Mutations in a nanobody designed against bleomycin resistance protein

The starting design is a nanobody (VHH) modelled against several strands and neighbouring loops of a bacterial bleomycin resistance protein. All structures and binding outcomes here are computed predictions about the interface, not measurements.

Target sequence: MDEHLAPVLRVADADASARWYERLGFVKHWEHRFAPGMPRYVGIARGGMHLHLSEHTGDARPGTLVYLCVRDVDAMAAACGIGEIDDMEWGRDFEVTDPDGNRLRVGTPKTAVTN

Starting design: EVQLVESGGGLVQPGGSLRLSCAASGRTYSINAMAWYRQAPGKGRELVAGILGGRIKDYADSVKGRFTISRDNAKNTLYLQMNSLRPEDTAVYYCVAHQILISEDDSEVSEPDDYWGQGTLVTVSS

Structure prediction before any mutation:
């Protein structure tokens, strides 16, 4: 198995959130619920980028910030309807907020030395 | 494969306490969730409590505040501490280990009947 990192995001409705994250290229890989009516826990991924979506209270804190390093920030900004990208020495990025207040900062890094 | 061995059931008076244990052995590294289910005479099986990973806990409303699920991942042992027992808690209690399945074409994962213990009887009577 390849090692990876999976930030856990607090969400109210994991099915709706999984659909929202499709705009960032994430696909639902698995989900778990012990019984009908119990909170869901969902795994989503885009390539090697993994996120978990948790409906459980007392698990993930609301309003988490995650930085996604991607190859083509312009394509992702277009998919999210973002017209402005911040252009800094270290990279170009934008930020979106999911329906639950989690912040996704999405960026394509520049080389370590800016010319 | 996973083997589950339950213990701790018995006869107890209302208001009493019992602690159920479930030792898991075999290929336990693939277990993502464990739970206690119970089946009372003449009734269907129902969730009592579940634990996802080592810390996310879900309880049936009928046992919240009275029962505590816990898991010792180093020993692969699942526990259920049952306090303030009532006659309606009388049932056969089953330890269950679940594999979380990935559904590529479905938004919900069916709960497979992966591995079940033999059941341990808890009787609460005056």
């Amino acid at each position: 198995m390849d090692e990876h990192l999976a930030p856990v995001l607090r969400v109210a409705d994991a099915d709706a959130s999984a659909r929202w994250y499709e705009r960032l290229g994430f696909v639902k890989h698995w989900e778990h619920r012990f019984a009908p009516g119990m909170p869901r826990y969902v795994g989503i991924a885009r390539g090697g980028m993994h996120l978990h979506l948790s409906e459980h209270t007392g698990d993930a804190r609301p309003g988490t910030l995650v930085y996604l390093c991607v190859r083509d920030v312009d394509a992702m900004a277009a998919a999210c309807g973002i017209g402005e990208i911040d252009d800094m020495e270290w990279g170009r990025d934008f930020e979106v907020t999911d329906p639950d207040g989690n912040r996704l900062r999405v960026g394509t890094p520049k080389t370590a030395v800016t010319n | 494969e996973v083997q589950l061995v339950e213990s701790g059931g018995g006869l107890v008076q209302p208001g009493g306490s019992l602690r159920l244990s479930c030792a898991a052995s075999g290929r336990t590294y693939s277990i993502n969730a464990m739970a206690w289910y119970r089946q009372a005479p003449g009734k269907g099986r129902e969730l009592v409590a579940g634990i996802l990973g080592g810390r996310i806990k879900d309880y049936a409303d009928s046992v919240k505040g009275r029962f505590t699920i816990s898991r010792d991942n180093a020993k692969n042992t699942l526990y259920l501490q049952m306090n303030s027992l009532r006659p309606e808690d009388t049932a056969v209690y089953y330890c269950v280990a679940h594999q979380i399945l990935i559904s590529e074409d479905d938004s919900e994962v069916s709960e497979p009947d992966d591995y079940w213990g033999q059941g341990t009887l808890v009787t609460v009577s005056s």

Residues are numbered sequentially along each chain, not by an antibody scheme. The binder gathers around the target's loop residue Phe34, using Ala33 and Ala35 of CDR1, framework Leu47, Leu52 and Asp58 of CDR2, and His98 of CDR3. Its framework Tyr37 hydrogen-bonds to that phenylalanine's backbone. In CDR2, binder Ile56 meets target Tyr41, His56 and Asp59. In CDR3, binder Ile100 and Ile102 lie along the target strand carrying His29, Trp30 and His32.

Each design mutates the binder and is compared with the template, meaning the best design so far.

Is there any binding benefit from mutating isoleucine 102 to aspartate?

Result: Yes, a large predicted benefit. Like the isoleucine, Asp102 rests against target His29 and Trp30, but it also hydrogen-bonds to His29. Binder Asp106 now touches target Val27 and hydrogen-bonds to target His29 and the Gly47 backbone. A carboxylate probably suits this histidine better than a hydrocarbon does, helping CDR3 settle. This design becomes the template.

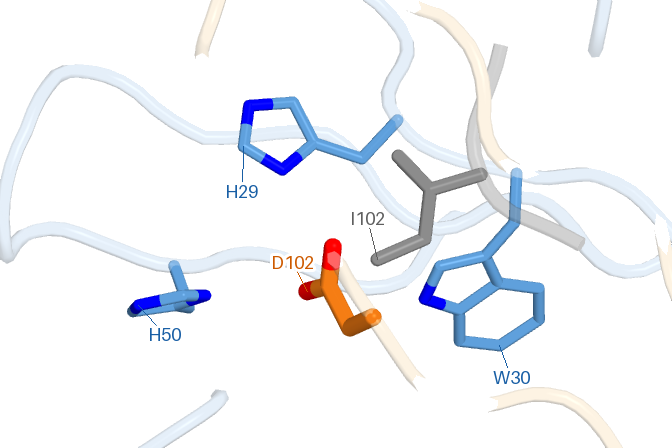
Isoleucine 102 to aspartate near target His29, Trp30 and His50, with the old binder overlaid on the new pose, the old side chain gray, the new one orange and target residues blue. The close-ups each come from a single predicted structure, whose polar contacts are dashed; the discussion ignores those that don't recur across predictions.

Suppose serine 110 to glycine were introduced. What would happen to binding?

Result: Little change is predicted. This CDR3 residue hydrogen-bonds to target His29 backbone to backbone, which glycine can also do. Binder Asp106 loses its bond to target Gly47, and binder Val109 leaves target His29, at no evident cost. The template keeps Ser110.

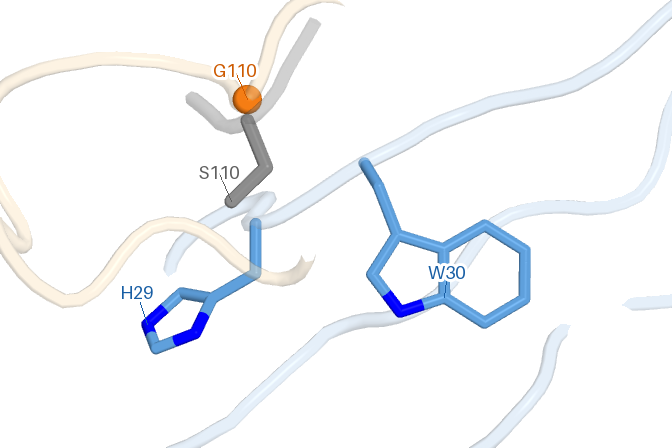
Serine 110 to glycine, with target His29 and Trp30.

Does tyrosine 59 to phenylalanine hurt binding?

Result: No, predicted binding is essentially unchanged. Either ring at this CDR2 position only grazes target Met38, so the hydroxyl seems to matter little. Elsewhere, binder Ile56 gains contact with target Tyr41, and binder Val109 loses target His29. Tyr59 stays in the template.

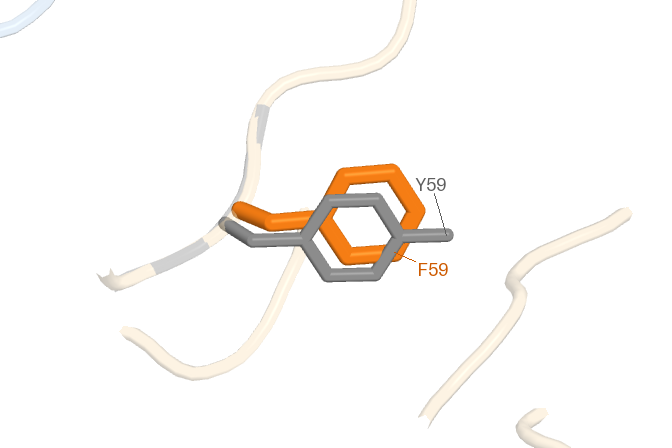
Tyrosine 59 to phenylalanine, with no target residue near enough to draw.

Hypothetically, would isoleucine 100 to leucine together with serine 110 to arginine make binding worse or better?

Result: Neither, by prediction. In CDR3, Leu100 keeps target Trp30 and adds His32, while Arg110 retains the backbone bond to target His29. Binder Asp102 trades its hydrogen bond with target His29 for bonds to Trp30 and His50, and binder Leu52 loses target Phe34. Gains and losses appear to balance, and neither mutation is kept.

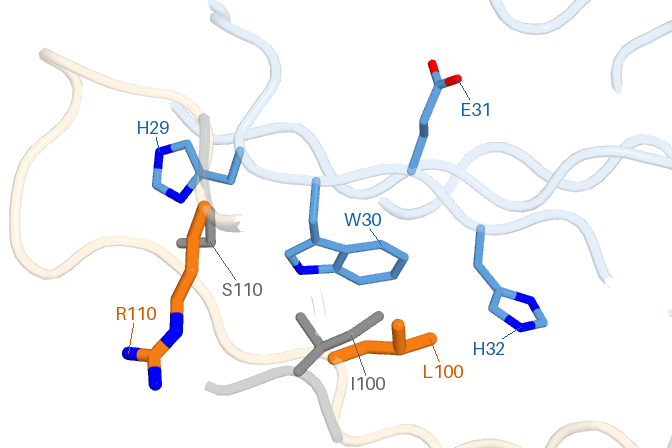
Isoleucine 100 to leucine and serine 110 to arginine, with target His29, Trp30, Glu31 and His32.

Does binding gain anything from isoleucine 56 to tyrosine?

Result: No, it is a predicted liability. The tyrosine keeps this CDR2 position's contacts with target His56 and Asp59 and even adds a hydrogen bond to Asp59. The contacts do not explain the decline, though a bulky, rigid ring may fit poorly here. The template keeps Ile56.

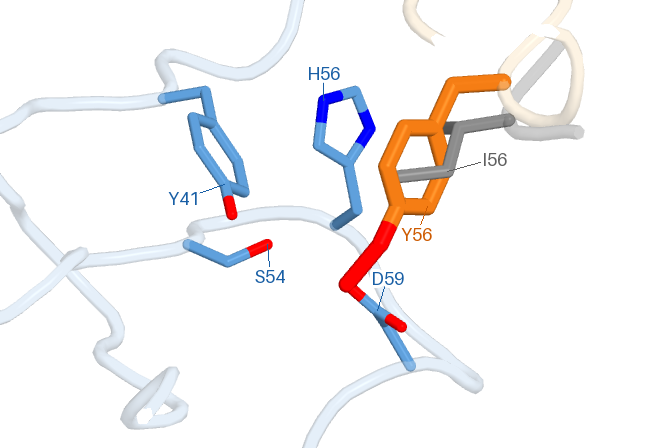
Isoleucine 56 to tyrosine, with target Tyr41, Ser54, His56 and Asp59.

Suppose the binder carried aspartate 106 to glutamate. How would binding respond?

Result: It is predicted to weaken. Asp106 in CDR3 lies against target Val27 and hydrogen-bonds to target His29 and the Gly47 backbone, whereas Glu106 merely brushes His29. The charge is the same, so the extra methylene probably carries the carboxylate out of position. Asp106 stays.

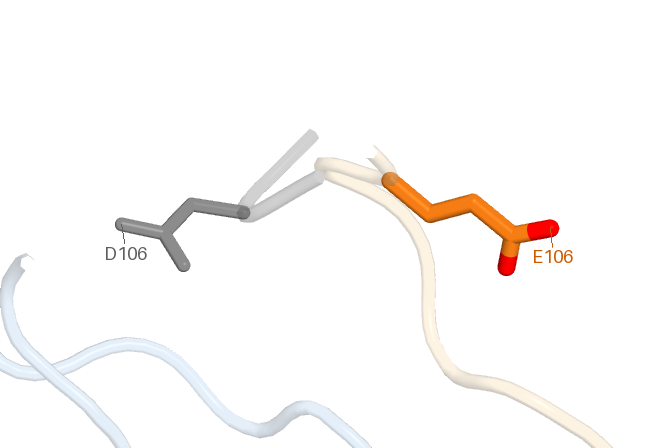
Aspartate 106 to glutamate, with the old binder overlaid on the new pose and no target residue near enough to draw.

Is glutamate 104 to leucine harmful to binding?

Result: No, modelled binding stays about level. Glu104 in CDR3 has no lasting contact with the target, while leucine reaches target Asp2 and His50. Meanwhile, binder Asp102 shifts from target His29 to His4, and binder Leu52 loses target Phe34, which may offset the new packing. The template is unchanged.

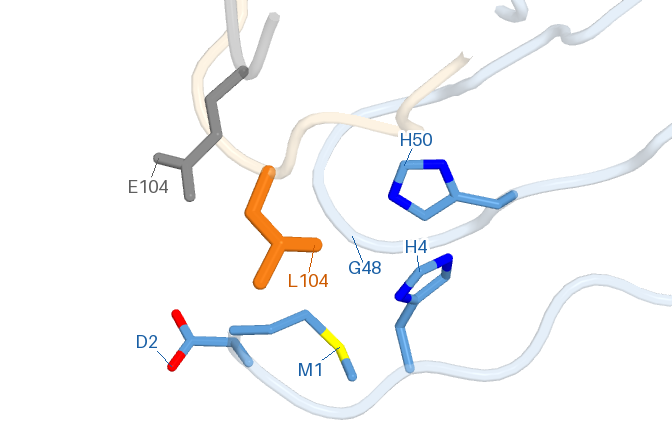
Glutamate 104 to leucine, with target Met1, Asp2, His4, Gly48 and His50.

Would isoleucine 56 to leucine make this a worse binder or a better one?

Result: Neither, in the model. Leucine keeps target His56 and Asp59 and adds Tyr41, while binder Asp58 picks up target Met38. The two aliphatic side chains are the same size and seem interchangeable here. The template remains as it is.

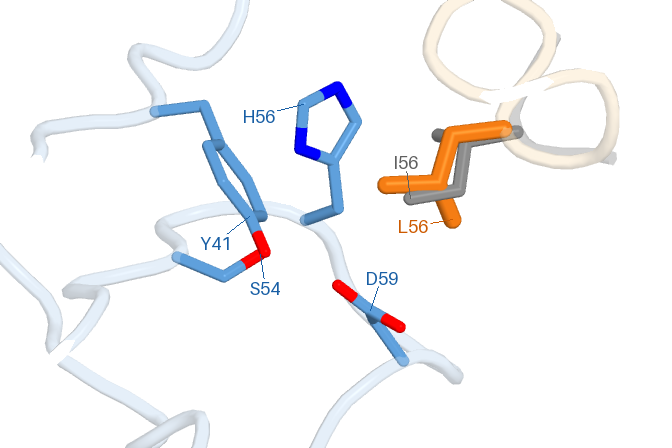
Isoleucine 56 to leucine, with target Tyr41, Ser54, His56 and Asp59.

Is there any benefit from pairing isoleucine 56 to leucine with histidine 98 to isoleucine?

Result: Yes, predicted binding improves. Leu56 again reaches target Tyr41, and Ile98 in CDR3 touches target His32 and Phe34, as the histidine does. Binder Asp58 gains target Met38 and Pro39. Since Leu56 alone is neutral, the gain points to Ile98, at least in this pairing. A nonpolar side chain may sit better against the target's Phe34 ring. Both mutations enter the template.

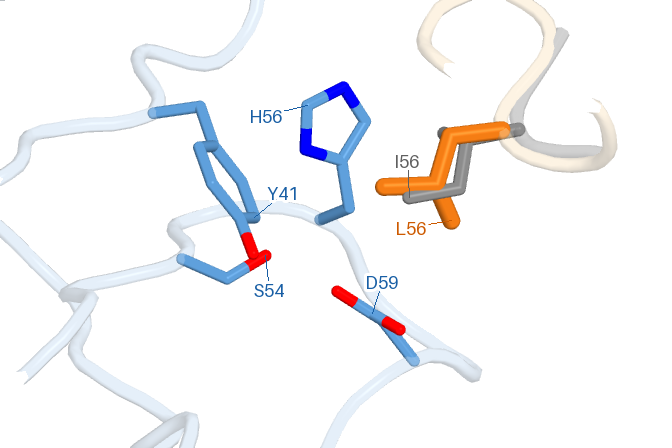
The isoleucine 56 to leucine mutation of this pair, with target Tyr41, Ser54, His56 and Asp59.

Suppose aspartate 102 to threonine and valine 109 to threonine were introduced together. What would happen?

Result: Binding is expected to weaken. In CDR3, Thr102 keeps target Trp30 but loses His29, and Thr109 gives up the valine's contact with target Lys28. Binder Ile98 also loses target His32, and binder Asp106 loses target Val27. The loop seems to loosen along the strand, though neither mutation can be blamed alone. Both are dropped.

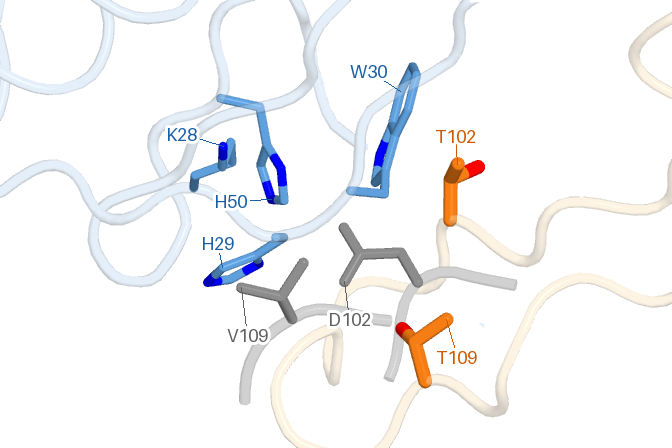
Aspartate 102 to threonine and valine 109 to threonine, with target Lys28, His29, Trp30 and His50.

Does aspartate 102 to glutamate hurt binding?

Result: Yes, it lowers predicted binding. Glu102 still touches target Trp30 but loses both the packing and the hydrogen bond with target His29, and binder Ile98 loses target His32. In this template the longer side chain finds no replacement partner, which may explain the cost. Asp102 stays.

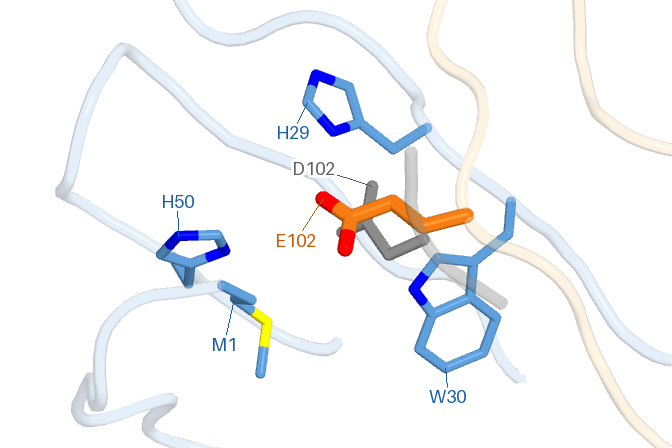
Aspartate 102 to glutamate, with target Met1, His29, Trp30 and His50.

Hypothetically, would isoleucine 51 to leucine plus aspartate 58 to glycine leave binding worse or better?

Result: Worse, by prediction. In CDR2, either residue at 51 only skims target Phe34. Asp58, however, lies against target Phe34, Met38 and Pro39 and hydrogen-bonds to target His56, while glycine retains just a faint touch on Met38. Binder Leu56, Ile98 and Asp102 also lose interactions. Removing the aspartate is the likelier cause, but no design isolates it. Neither mutation is kept.

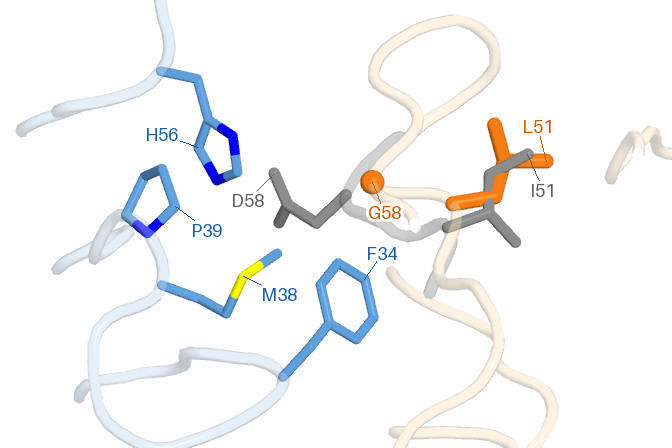
Isoleucine 51 to leucine and aspartate 58 to glycine, with target Phe34, Met38, Pro39 and His56.

Does leucine 52 to valine bring any binding benefit?

Result: None, and the predicted loss is large. Leu52 in CDR2 spans target Phe34 and Tyr41. The shorter valine reaches only Phe34, and binder Leu56 loses Tyr41 as well. Leucine's length probably fills the space between the two target rings. The template keeps it.

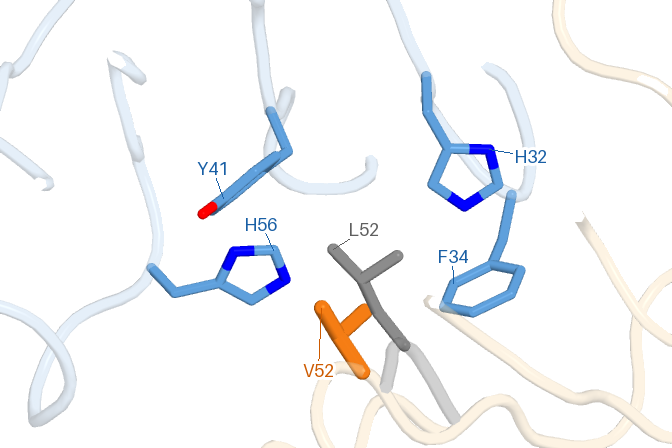
Leucine 52 to valine, with target His32, Phe34, Tyr41 and His56.

Suppose glycine 53 to phenylalanine were introduced. What would binding do?

Result: It is predicted to improve. Gly53 in CDR2 makes no consistent target contact, whereas phenylalanine rests against target Tyr41. The likely gain is ring-against-ring packing where there was no side chain. Phe53 joins the template.

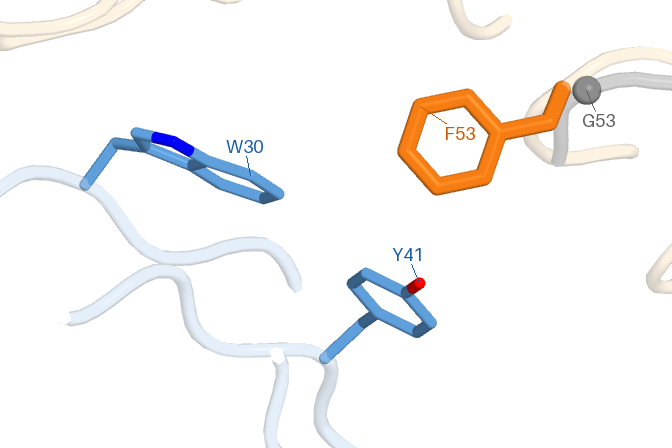
Glycine 53 to phenylalanine, with target Trp30 and Tyr41.

Does leucine 56 to lysine harm binding?

Result: Yes, predicted binding falls sharply. Lysine still touches target His56 and Asp59, but loses Tyr41 and makes no hydrogen bond to the acidic Asp59. Isoleucine lacks the Tyr41 contact in an earlier template without penalty, so the cost may come more from placing a charge amid nonpolar packing. Leu56 stays.

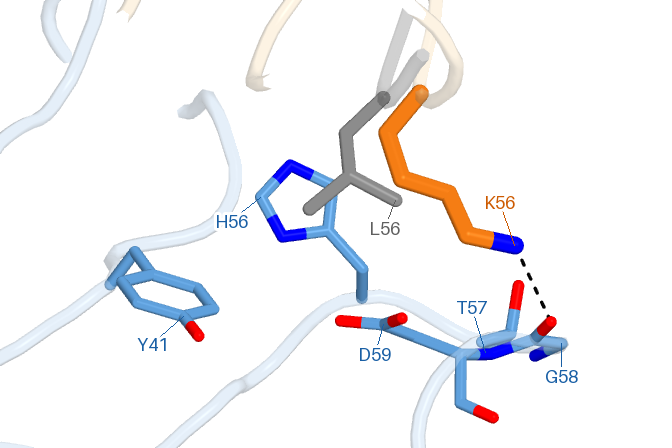
Leucine 56 to lysine, with target Tyr41, His56, Thr57, Gly58 and Asp59.

Would alanine 35 to phenylalanine combined with tyrosine 59 to leucine make binding worse or better?

Result: Far worse, by prediction. The binder can no longer be placed reliably on the target, so its new contacts are unknown. In the template, Ala35 of CDR1 sits against target Phe34, while binder Tyr59 hardly reaches target Met38. A large ring at 35 could crowd out Phe34, but the two mutations are not tested separately. Both are discarded.

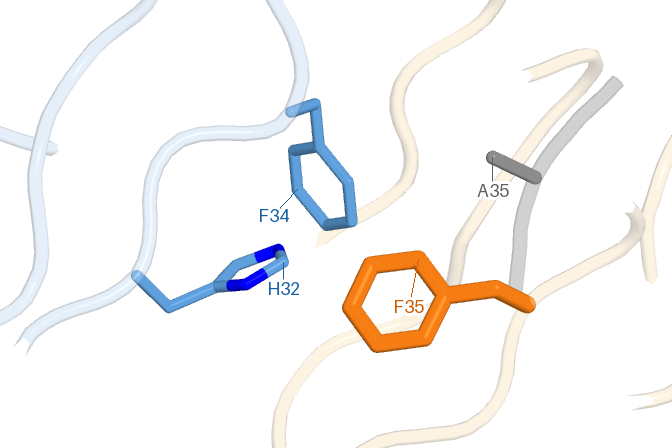
The alanine 35 to phenylalanine mutation of this pair, with target His32 and Phe34.

With Phe53 in the template, is there any benefit from aspartate 102 to glutamate?

Result: No benefit and no harm are predicted. Here Glu102 keeps the hydrogen bond to target His29, adds bonds to target Trp30 and His50, and swaps packing against Trp30 for His50. Unlike in the earlier template, it finds polar partners, which suggests that glutamate's fit depends on the pose. The template keeps Asp102.

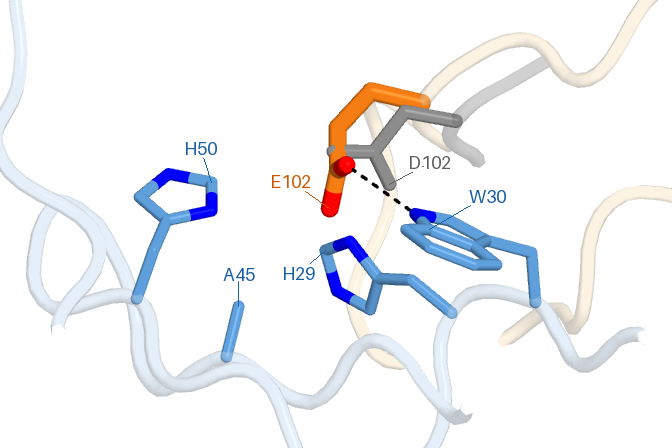
Aspartate 102 to glutamate, with target His29, Trp30, Ala45 and His50.

The best design overall carries glycine 53 to phenylalanine, isoleucine 56 to leucine, histidine 98 to isoleucine and isoleucine 102 to aspartate. Its predicted binding is far better than the starting design's, and its interface is modelled with moderate confidence.

Final design: EVQLVESGGGLVQPGGSLRLSCAASGRTYSINAMAWYRQAPGKGRELVAGILFGRLKDYADSVKGRFTISRDNAKNTLYLQMNSLRPEDTAVYYCVAIQILDSEDDSEVSEPDDYWGQGTLVTVSS

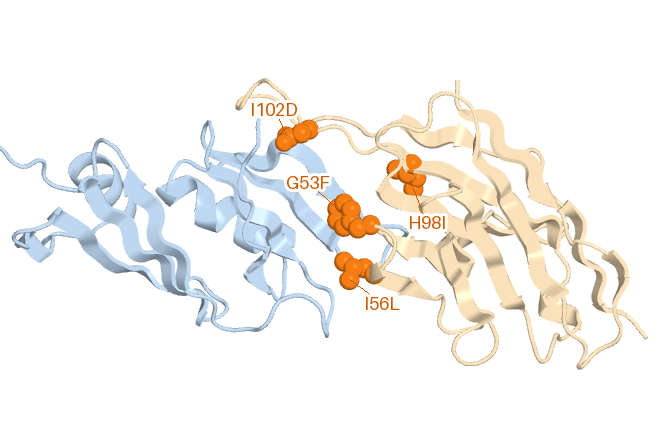
The whole final complex, with the target pale blue, the binder pale orange and side chains that differ from the start as orange spheres.

Against this target, the predictions favor close, largely nonpolar packing around its Phe34 and Tyr41. On the binder, that means leucine at 52 to span both rings, phenylalanine at 53, leucine or isoleucine at 56, and isoleucine at 98. Binder Ala35 and Asp58 also look worth keeping, although that evidence comes from paired mutations. Around target His29, the predictions favor short acidic side chains that can hydrogen-bond, namely aspartate at binder positions 102 and 106. Binder positions 59, 100, 104 and 110 accept some changes without gain.

The predictions argue against shortening binder residue 52, placing tyrosine or lysine at 56, returning to isoleucine at 102, or lengthening the acid at 106. Glutamate at 102 is at best neutral, and bulk at 35 is suspect. An added contact alone does not promise better predicted binding, because the side chain's length, shape and polarity also have to suit the site.